# A minibinder for an HPF/RaiA family protein

The starting design was a helical minibinder of 66 residues, with its first and third helices laid against a helical face of the target, an HPF/RaiA family ribosome-associated protein from Betaproteobacteria. All structures and changes in binding described here came from calculation, and none was observed experimentally.

Target sequence: MQILVRTHHPEAAQLRETVERRVRFAFRRLNALVPRADIKLDDINGPRGGADKRCQIALHTDGAGPVVVSSVARNWRCALDEALASAARHLLRAWRRQATPRRQRRRDRMAGAEHSGGTEQPT

Starting binder: SDKARNEMLEELFDEMWYDYLLEMSKEKAEFFLKILEALKDIPMNKEVREMHDAFKEMLETYLENN

Predicted complex (target, then binder):
Amino acid sequence: MQILVRTHHPEAAQLRETVERRVRFAFRRLNALVPRADIKLDDINGPRGGADKRCQIALHTDGAGPVVVSSVARNWRCALDEALASAARHLLRAWRRQATPRRQRRRDRMAGAEHSGGTEQPT
Amino acid sequence: SDKARNEMLEELFDEMWYDYLLEMSKEKAEFFLKILEALKDIPMNKEVREMHDAFKEMLETYLENN
Repeated sequence: MQILVRTHHPEAAQLRETVERRVRFAFRRLNALVPRADIKLDDINGPRGGADKRCQIALHTDGAGPVVVSSVARNWRCALDEALASAARHLLRAWRRQATPRRQRRRDRMAGAEHSGGTEQPT
Repeated sequence: SDKARNEMLEELFDEMWYDYLLEMSKEKAEFFLKILEALKDIPMNKEVREMHDAFKEMLETYLENN
């Protein structure tokens, strides 16, 4: 997986290693599906400051389409972790849609609570 | 063996991470931190140590903000 971190803020640039470690960890099992992740750290100035650190994650996926998420928090570490969680959930949902074939019917998940509450027929 | 231990730890940390991601909560973060603390002194190769440390830091960040 190739990880690119972009920022115009010197303070955020100091987080490059932290961002790379957390991204690499978060998508470790999905590495074959995500050849590239672009991470953007910026500061969205509110009218008077505030919780204004943003992390945007764009995942370049292999067959699941692009995944783009962003989160805003009081610090870039929190924004990063929230964005990572969102991106991973989005990718897992897309992957499960691809992997919901009949041939896995013997998986005991018969309940199907994890597969969006209904039958999958929605799209 | 070292290889088997590191593979087992990798699988464990991956399972904990994806379980945590699907339903993040204070209770899970506290629970998983206890597990990571109990495992901190087990020998780990560089990659597994980085997984342990990254996950620990992310759980701590969550608890600081929730």

On binder helix 1, E10 and D14 formed salt bridges with target R28 and R29, respectively. Binder W17 and Y18 hydrogen-bonded to the backbone of target A26, while binder L21 and the loop residue M24 rested against target A85. From helix 3, binder M51, A54, F55 and M58 gathered around target F25, binder E57 paired with target R21 and R22, and binder T61 and N65 reached target C78.

Each mutant was made from the best design so far, called the baseline, and compared with it. Swaps always refer to binder positions.

## The patch around target F25

W17I/M51E was predicted to destabilize the complex severely. Binder W17 had covered target F25 and A26, and binder M51 had lain against target F25 and R28. Isoleucine lacks both tryptophan's broad ring and its side-chain hydrogen-bond donor, a possible cause. However, the mutant could not be placed reliably on the target, and the two effects could not be separated.

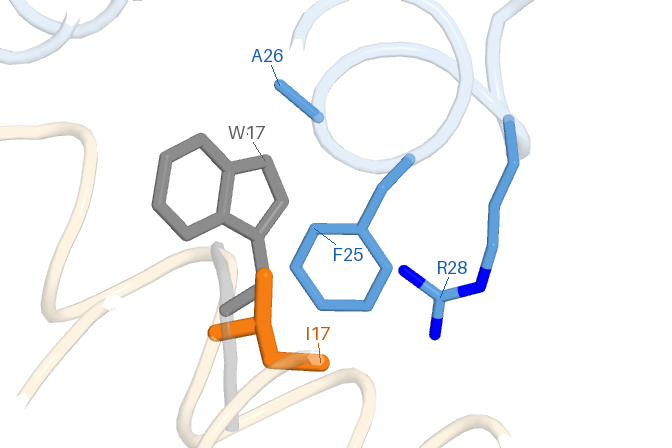
W17I beside target F25, A26 and R28, with the old side chain gray, the new one orange and target residues blue, as in all close-ups. These views use one predicted model apiece and draw its polar contacts as dashes; the discussion ignores those that don't recur across predictions.

With M51V alone, predicted affinity fell. No dependable binding geometry emerged, but the short, branched valine may have been unable to span target F25 and R28 as methionine had, and it offered the arginine no polar partner in return.

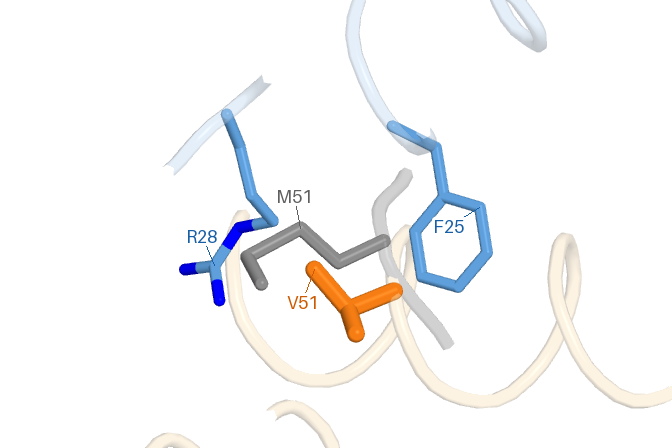
M51V with target F25 and R28.

L22Q/M58N was strongly disfavored by the calculation, which left the binder's position uncertain. Binder L22 had only grazed target R89, L92 and R96, whereas binder M58 had nestled among target R22, F25 and D81. Putting a small polar amide in that well-enclosed spot seemed the likelier cause, though neither swap was tested separately.

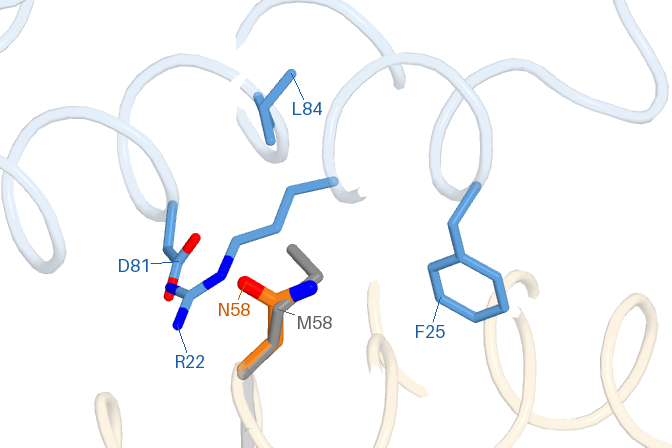
M58N laid onto the baseline's pose, with target R22, F25, D81 and L84.

Predicted affinity dropped steeply for E15W/Y18V/M51V. Binder E15 had made no lasting contact, but binder Y18 had touched target R29, L30 and L92 in addition to its hydrogen bond. The mutant had no trustworthy pose. Since M51V alone had cost less, one or both helix 1 swaps probably added to the loss.

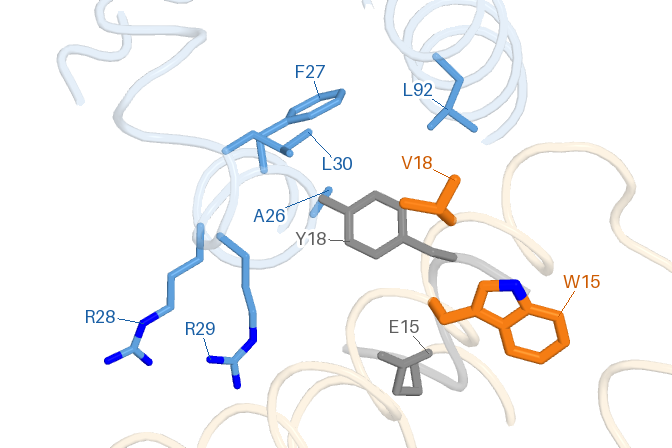
Y18V and E15W with target A26, F27, R28, R29, L30 and L92.

D14K/E15Q/M58L was also predicted to destabilize the complex greatly. Lysine put a positive charge where binder D14 had paired with target R29, and glutamine removed a neighboring acid. Leucine kept position 58 hydrophobic but changed its shape. Repulsion from the target's arginines was a plausible explanation, although no reliable structure was available to support it.

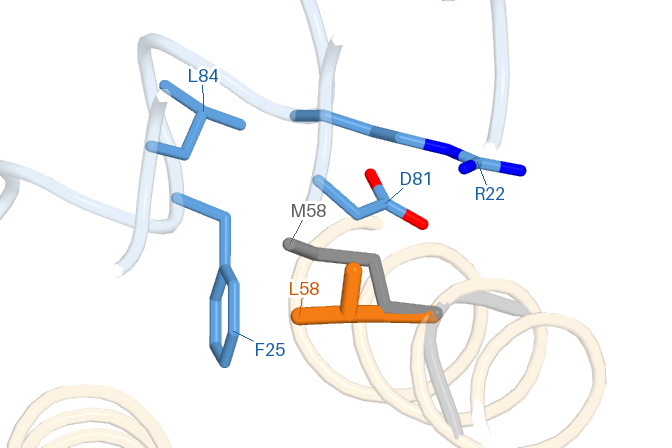
M58L laid onto the baseline's pose, with target R22, F25, D81 and L84.

The calculation heavily disfavored M51I/F55N and found no convincing placement for it. Both original side chains had touched target F25. Replacing binder F55 with asparagine removed an aromatic partner for that ring, while isoleucine introduced branching next door, so the pocket around it may have been disrupted.

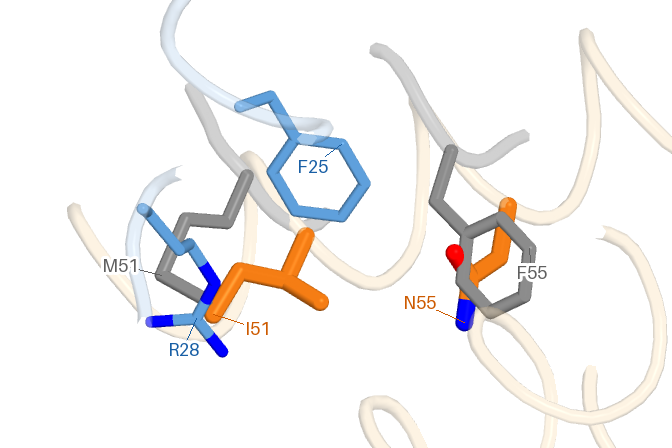
M51I and F55N with target F25 and R28.

M51L lowered predicted affinity, again without a well-defined pose. Leucine is close to methionine in size and hydrophobicity, so the result suggested that a greasy side chain was not sufficient between target F25 and R28. A branched one may fit poorly where the flexible methionine had lain.

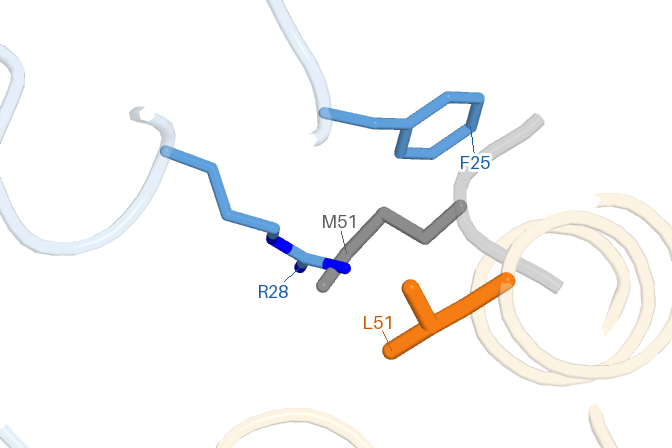
M51L with target F25 and R28.

## The loop and the flanking helices

T61R on its own was predicted to destabilize the complex sharply. Binder T61 had sat against target R77 and C78, near target R22. The mutant's contacts could not be established, but a long cationic side chain would be expected to crowd this spot and repel those arginines.

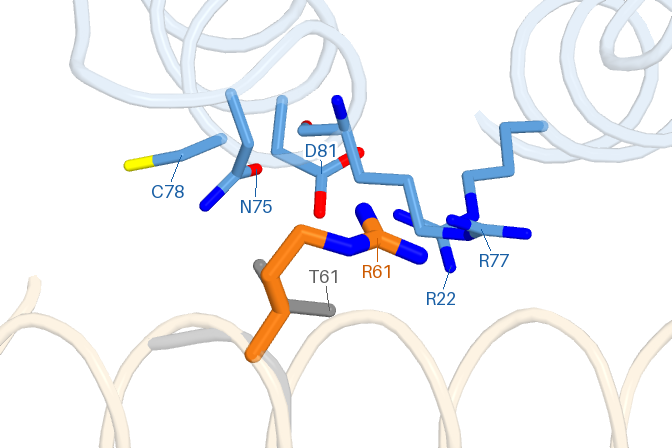
T61R laid onto the baseline's pose, with target R22, N75, R77, C78 and D81.

M24R on its own was predicted to stabilize the complex substantially. Binder M24 had leaned on target A85, whereas the arginine lay against target E82, and binder L21 gained side-chain contact with target R89. No salt bridge was identified, but a positive charge probably suited this acidic spot on an otherwise arginine-rich face. The mutant became the baseline.

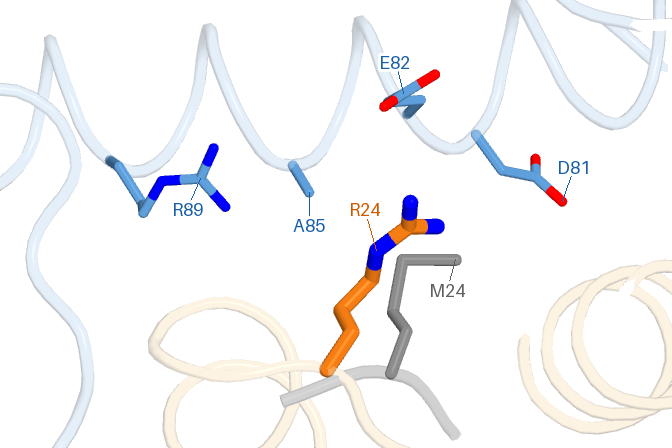
M24R with target D81, E82, A85 and R89.

Predicted affinity fell with W17M. Methionine still reached target F25 but lost tryptophan's contact and hydrogen bond with target A26. Binder F13 picked up target F25, and binder L21 moved toward target A26 and L84, giving up its hold on target R89. Binder A54 also lost touch with target F25. The indole therefore seemed to help position its neighbors as well as make its own contacts.

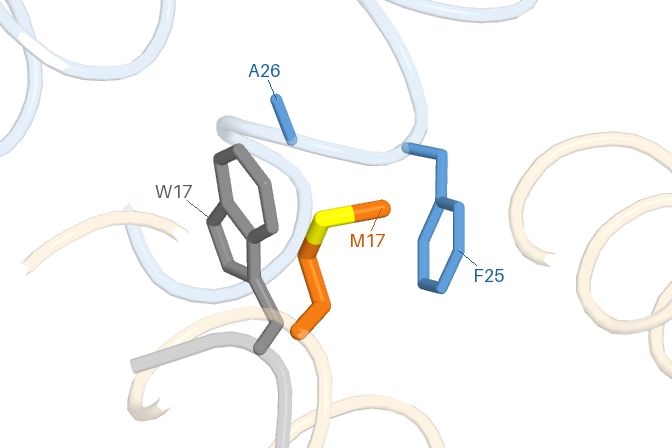
W17M with target F25 and A26.

E57R/E64N was strongly disfavored by the calculation and yielded no credible pose. Binder E57 had formed a salt bridge with target R21, while binder E64 had no regular partner. Turning that bridge into a pair of like charges was the more obvious suspect, though both swaps made the binder less negative.

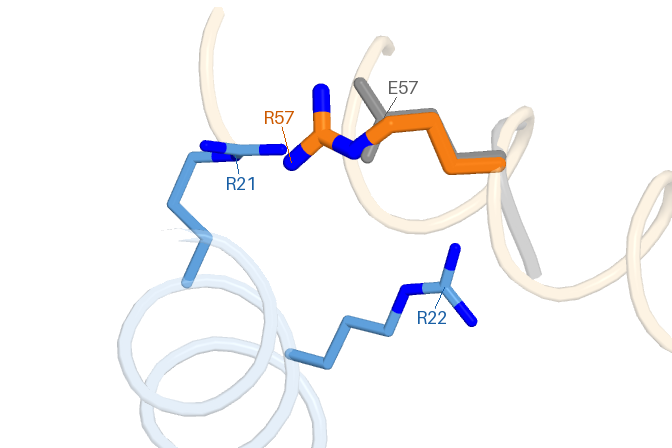
E57R laid onto the baseline's pose, with target R21 and R22.

L21P was predicted to destabilize the complex. Binder L21 had spread across target A85, A88 and R89. Proline kept the backbone hydrogen bond to target R89, but its ring reached only target A85. The lost nonpolar coverage probably mattered, and proline may also have strained the end of helix 1.

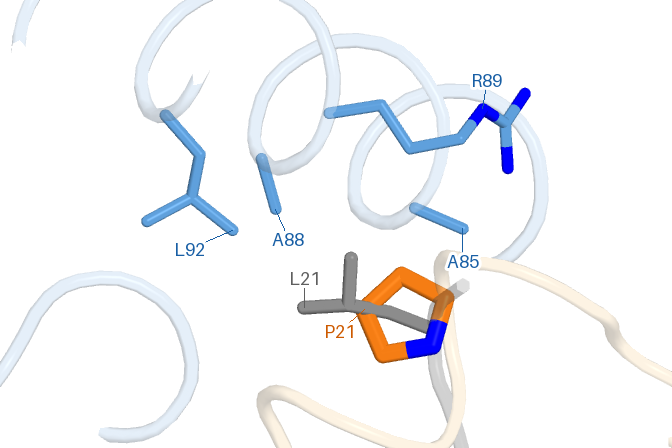
L21P with target A85, A88, R89 and L92.

## The outer surface and helix 3

E15R/D19N left predicted affinity essentially unchanged. Neither position engaged the target consistently before or after the swaps. The pose shifted, but removing these two acids brought no clear benefit or penalty, and the M24R baseline was kept.

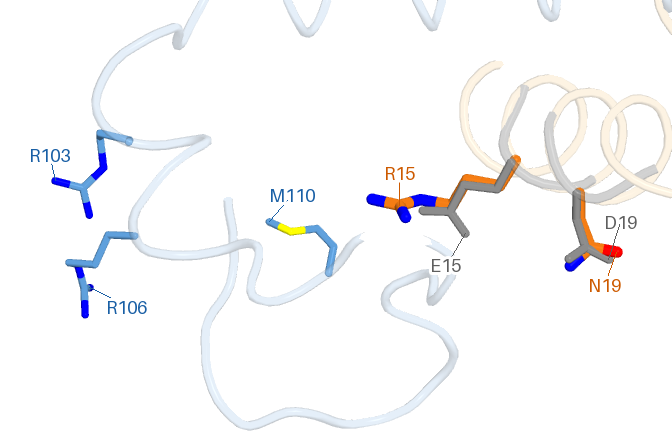
E15R and D19N with target R103, R106 and M110.

For E23R/K28R/A54G, predicted affinity fell a long way, and the pose was unresolved. Of the three binder residues, only A54 had been in steady contact, against target F25. Glycine removes that methyl group and tends to weaken helices, which could explain the loss. The added positive charge at binder position 23 might also have contributed.

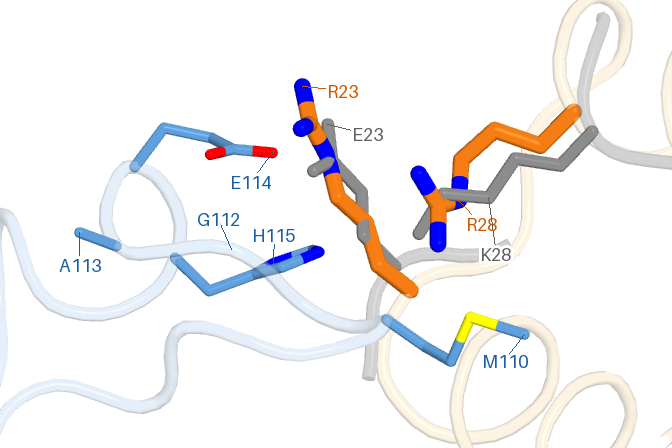
E23R and K28R with target M110, G112, A113, E114 and H115.

F55L/E57Y was predicted to destabilize the complex markedly. It took away both the aromatic ring of binder F55, next to target F25, and the charge of binder E57, paired with target R21. Either loss could have mattered, and the modelled placement was too uncertain to distinguish them.

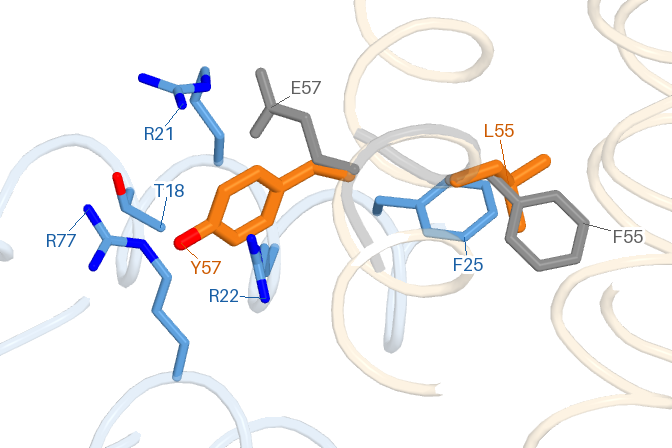
E57Y and F55L laid onto the baseline's pose, with target T18, R21, R22, F25 and R77.

The calculation strongly disfavored E57D/M58F, which bound in a shifted pose in the model. The shorter aspartate paired with target R22 and R77 instead of R21. Phenylalanine touched target D81 and L84, losing methionine's contacts with target R22 and F25. Binder Y18 gained a hydrogen bond to the backbone of target R29, but binder E47 lost a salt bridge with target R28. The new contacts apparently did not make up for those given up.

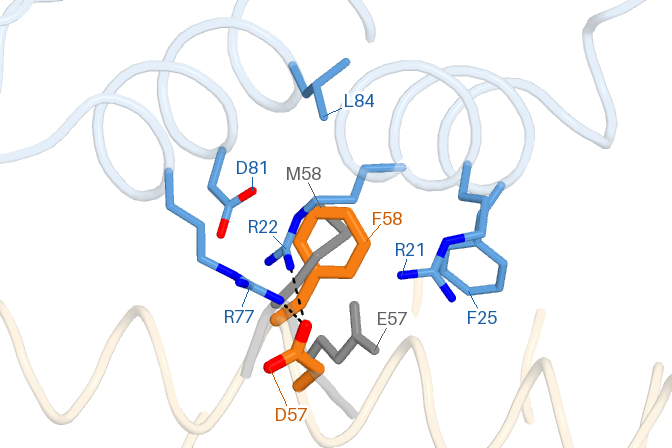
M58F and E57D with target R21, R22, F25, R77, D81 and L84.

## Facing target R28 and R29

E10Q/E15D/M51D was predicted to stabilize the complex. Binder Q10 gave up the glutamate's salt bridge and only brushed target R28. Binder D51 formed its own bridge to that arginine while staying against target F25, and binder D15 paired with target R29. Elsewhere, binder W17 gained target L84 and A85, and binder E47 lost its bridge to target R28.

A short acid at position 51 may have offered the charge pairing that the branched hydrophobic residues could not. The earlier M51E had come with W17I, so it had not been a clean test of an acid there. No single swap could be credited here either, and all three were carried into the baseline.

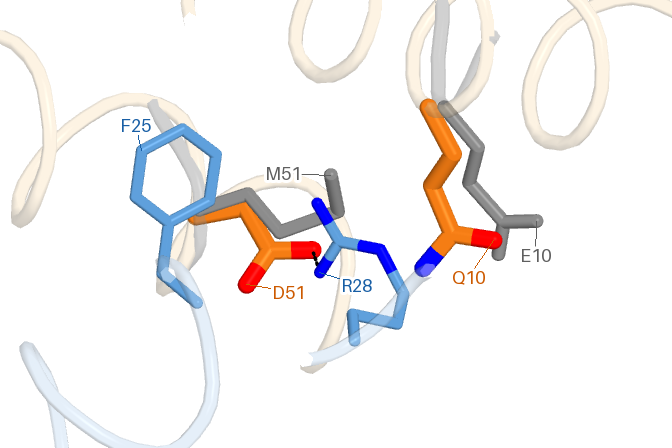
M51D and E10Q with target F25 and R28, the old binder laid onto the new pose.

Y18I made no appreciable difference to predicted affinity. Isoleucine kept tyrosine's contact with target R29 but not those with target L30 and L92, and binder W17 slipped off target L84. The contacts did not explain why these losses cost so little, but the aromatic ring was evidently dispensable in this background. The swap was not adopted.

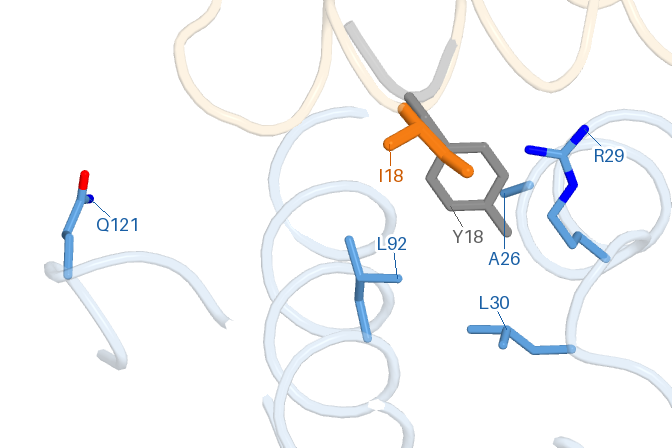
Y18I with target A26, R29, L30, L92 and Q121.

Predicted affinity rose with D14L/Y18E. Binder D14 had by then been paired with target R28, and leucine traded that bridge for nonpolar contact with target F25, R28 and R29. Binder E18 still touched target R29 and L92 and added a salt bridge to R29. Binder E11 gained a backbone hydrogen bond to target R29, binder E47 recovered its bridge to target R28, and binder L21 lost target A88.

The swaps may have been complementary, with leucine covering the arginines' aliphatic stems and glutamate meeting a charged tip. Both were kept.

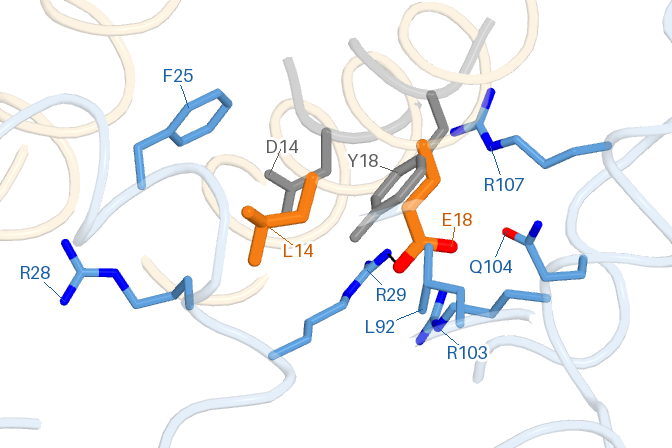
Y18E and D14L with target F25, R28, R29, L92, R103, Q104 and R107.

## The resulting interface

The best design overall was E10Q/D14L/E15D/Y18E/M24R/M51D. Its interface was modelled with confidence, and its predicted affinity was far above that of the start.

Final binder: SDKARNEMLQELFLDMWEDYLLERSKEKAEFFLKILEALKDIPMNKEVREDHDAFKEMLETYLENN

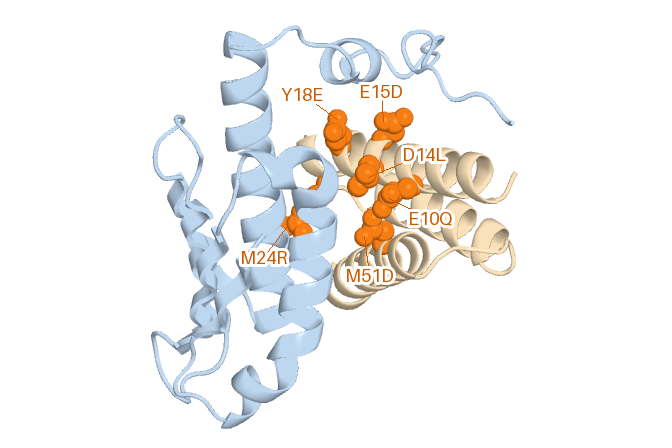
The whole final complex, with the target pale blue, the binder pale orange and side chains that differ from the start as orange spheres.

## What the target wants from a binder

The predictions favored a nonpolar center around target F25, supplied by binder L14, W17, A54, F55 and M58. Tryptophan at 17 combined broad coverage with a hydrogen bond to target A26, and leucine at 21 extended the surface to target A85, R89 and L92. Single swaps supported keeping both. The case for the residues at 14, 54, 55 and 58 rested on combined mutants.

Around that center, the predictions favored acids facing the target's arginines. Binder E11, D15 and E18 paired with target R29, binder E47, E50 and D51 with target R28, and binder E57 with target R21. Positive charge paid off at binder position 24, where arginine beside target E82 gave the largest predicted gain of any step. Near target C78, the compact, polar binder T61 and N65 supplied hydrogen bonds to target R22 and N75, respectively.

The calculations argued against methionine at binder position 17, proline at 21, branched hydrophobic residues at 51 and arginine at 61. Less directly, they also disfavored positive charge at 14 or 57, glycine at 54, and replacing binder F55 or M58.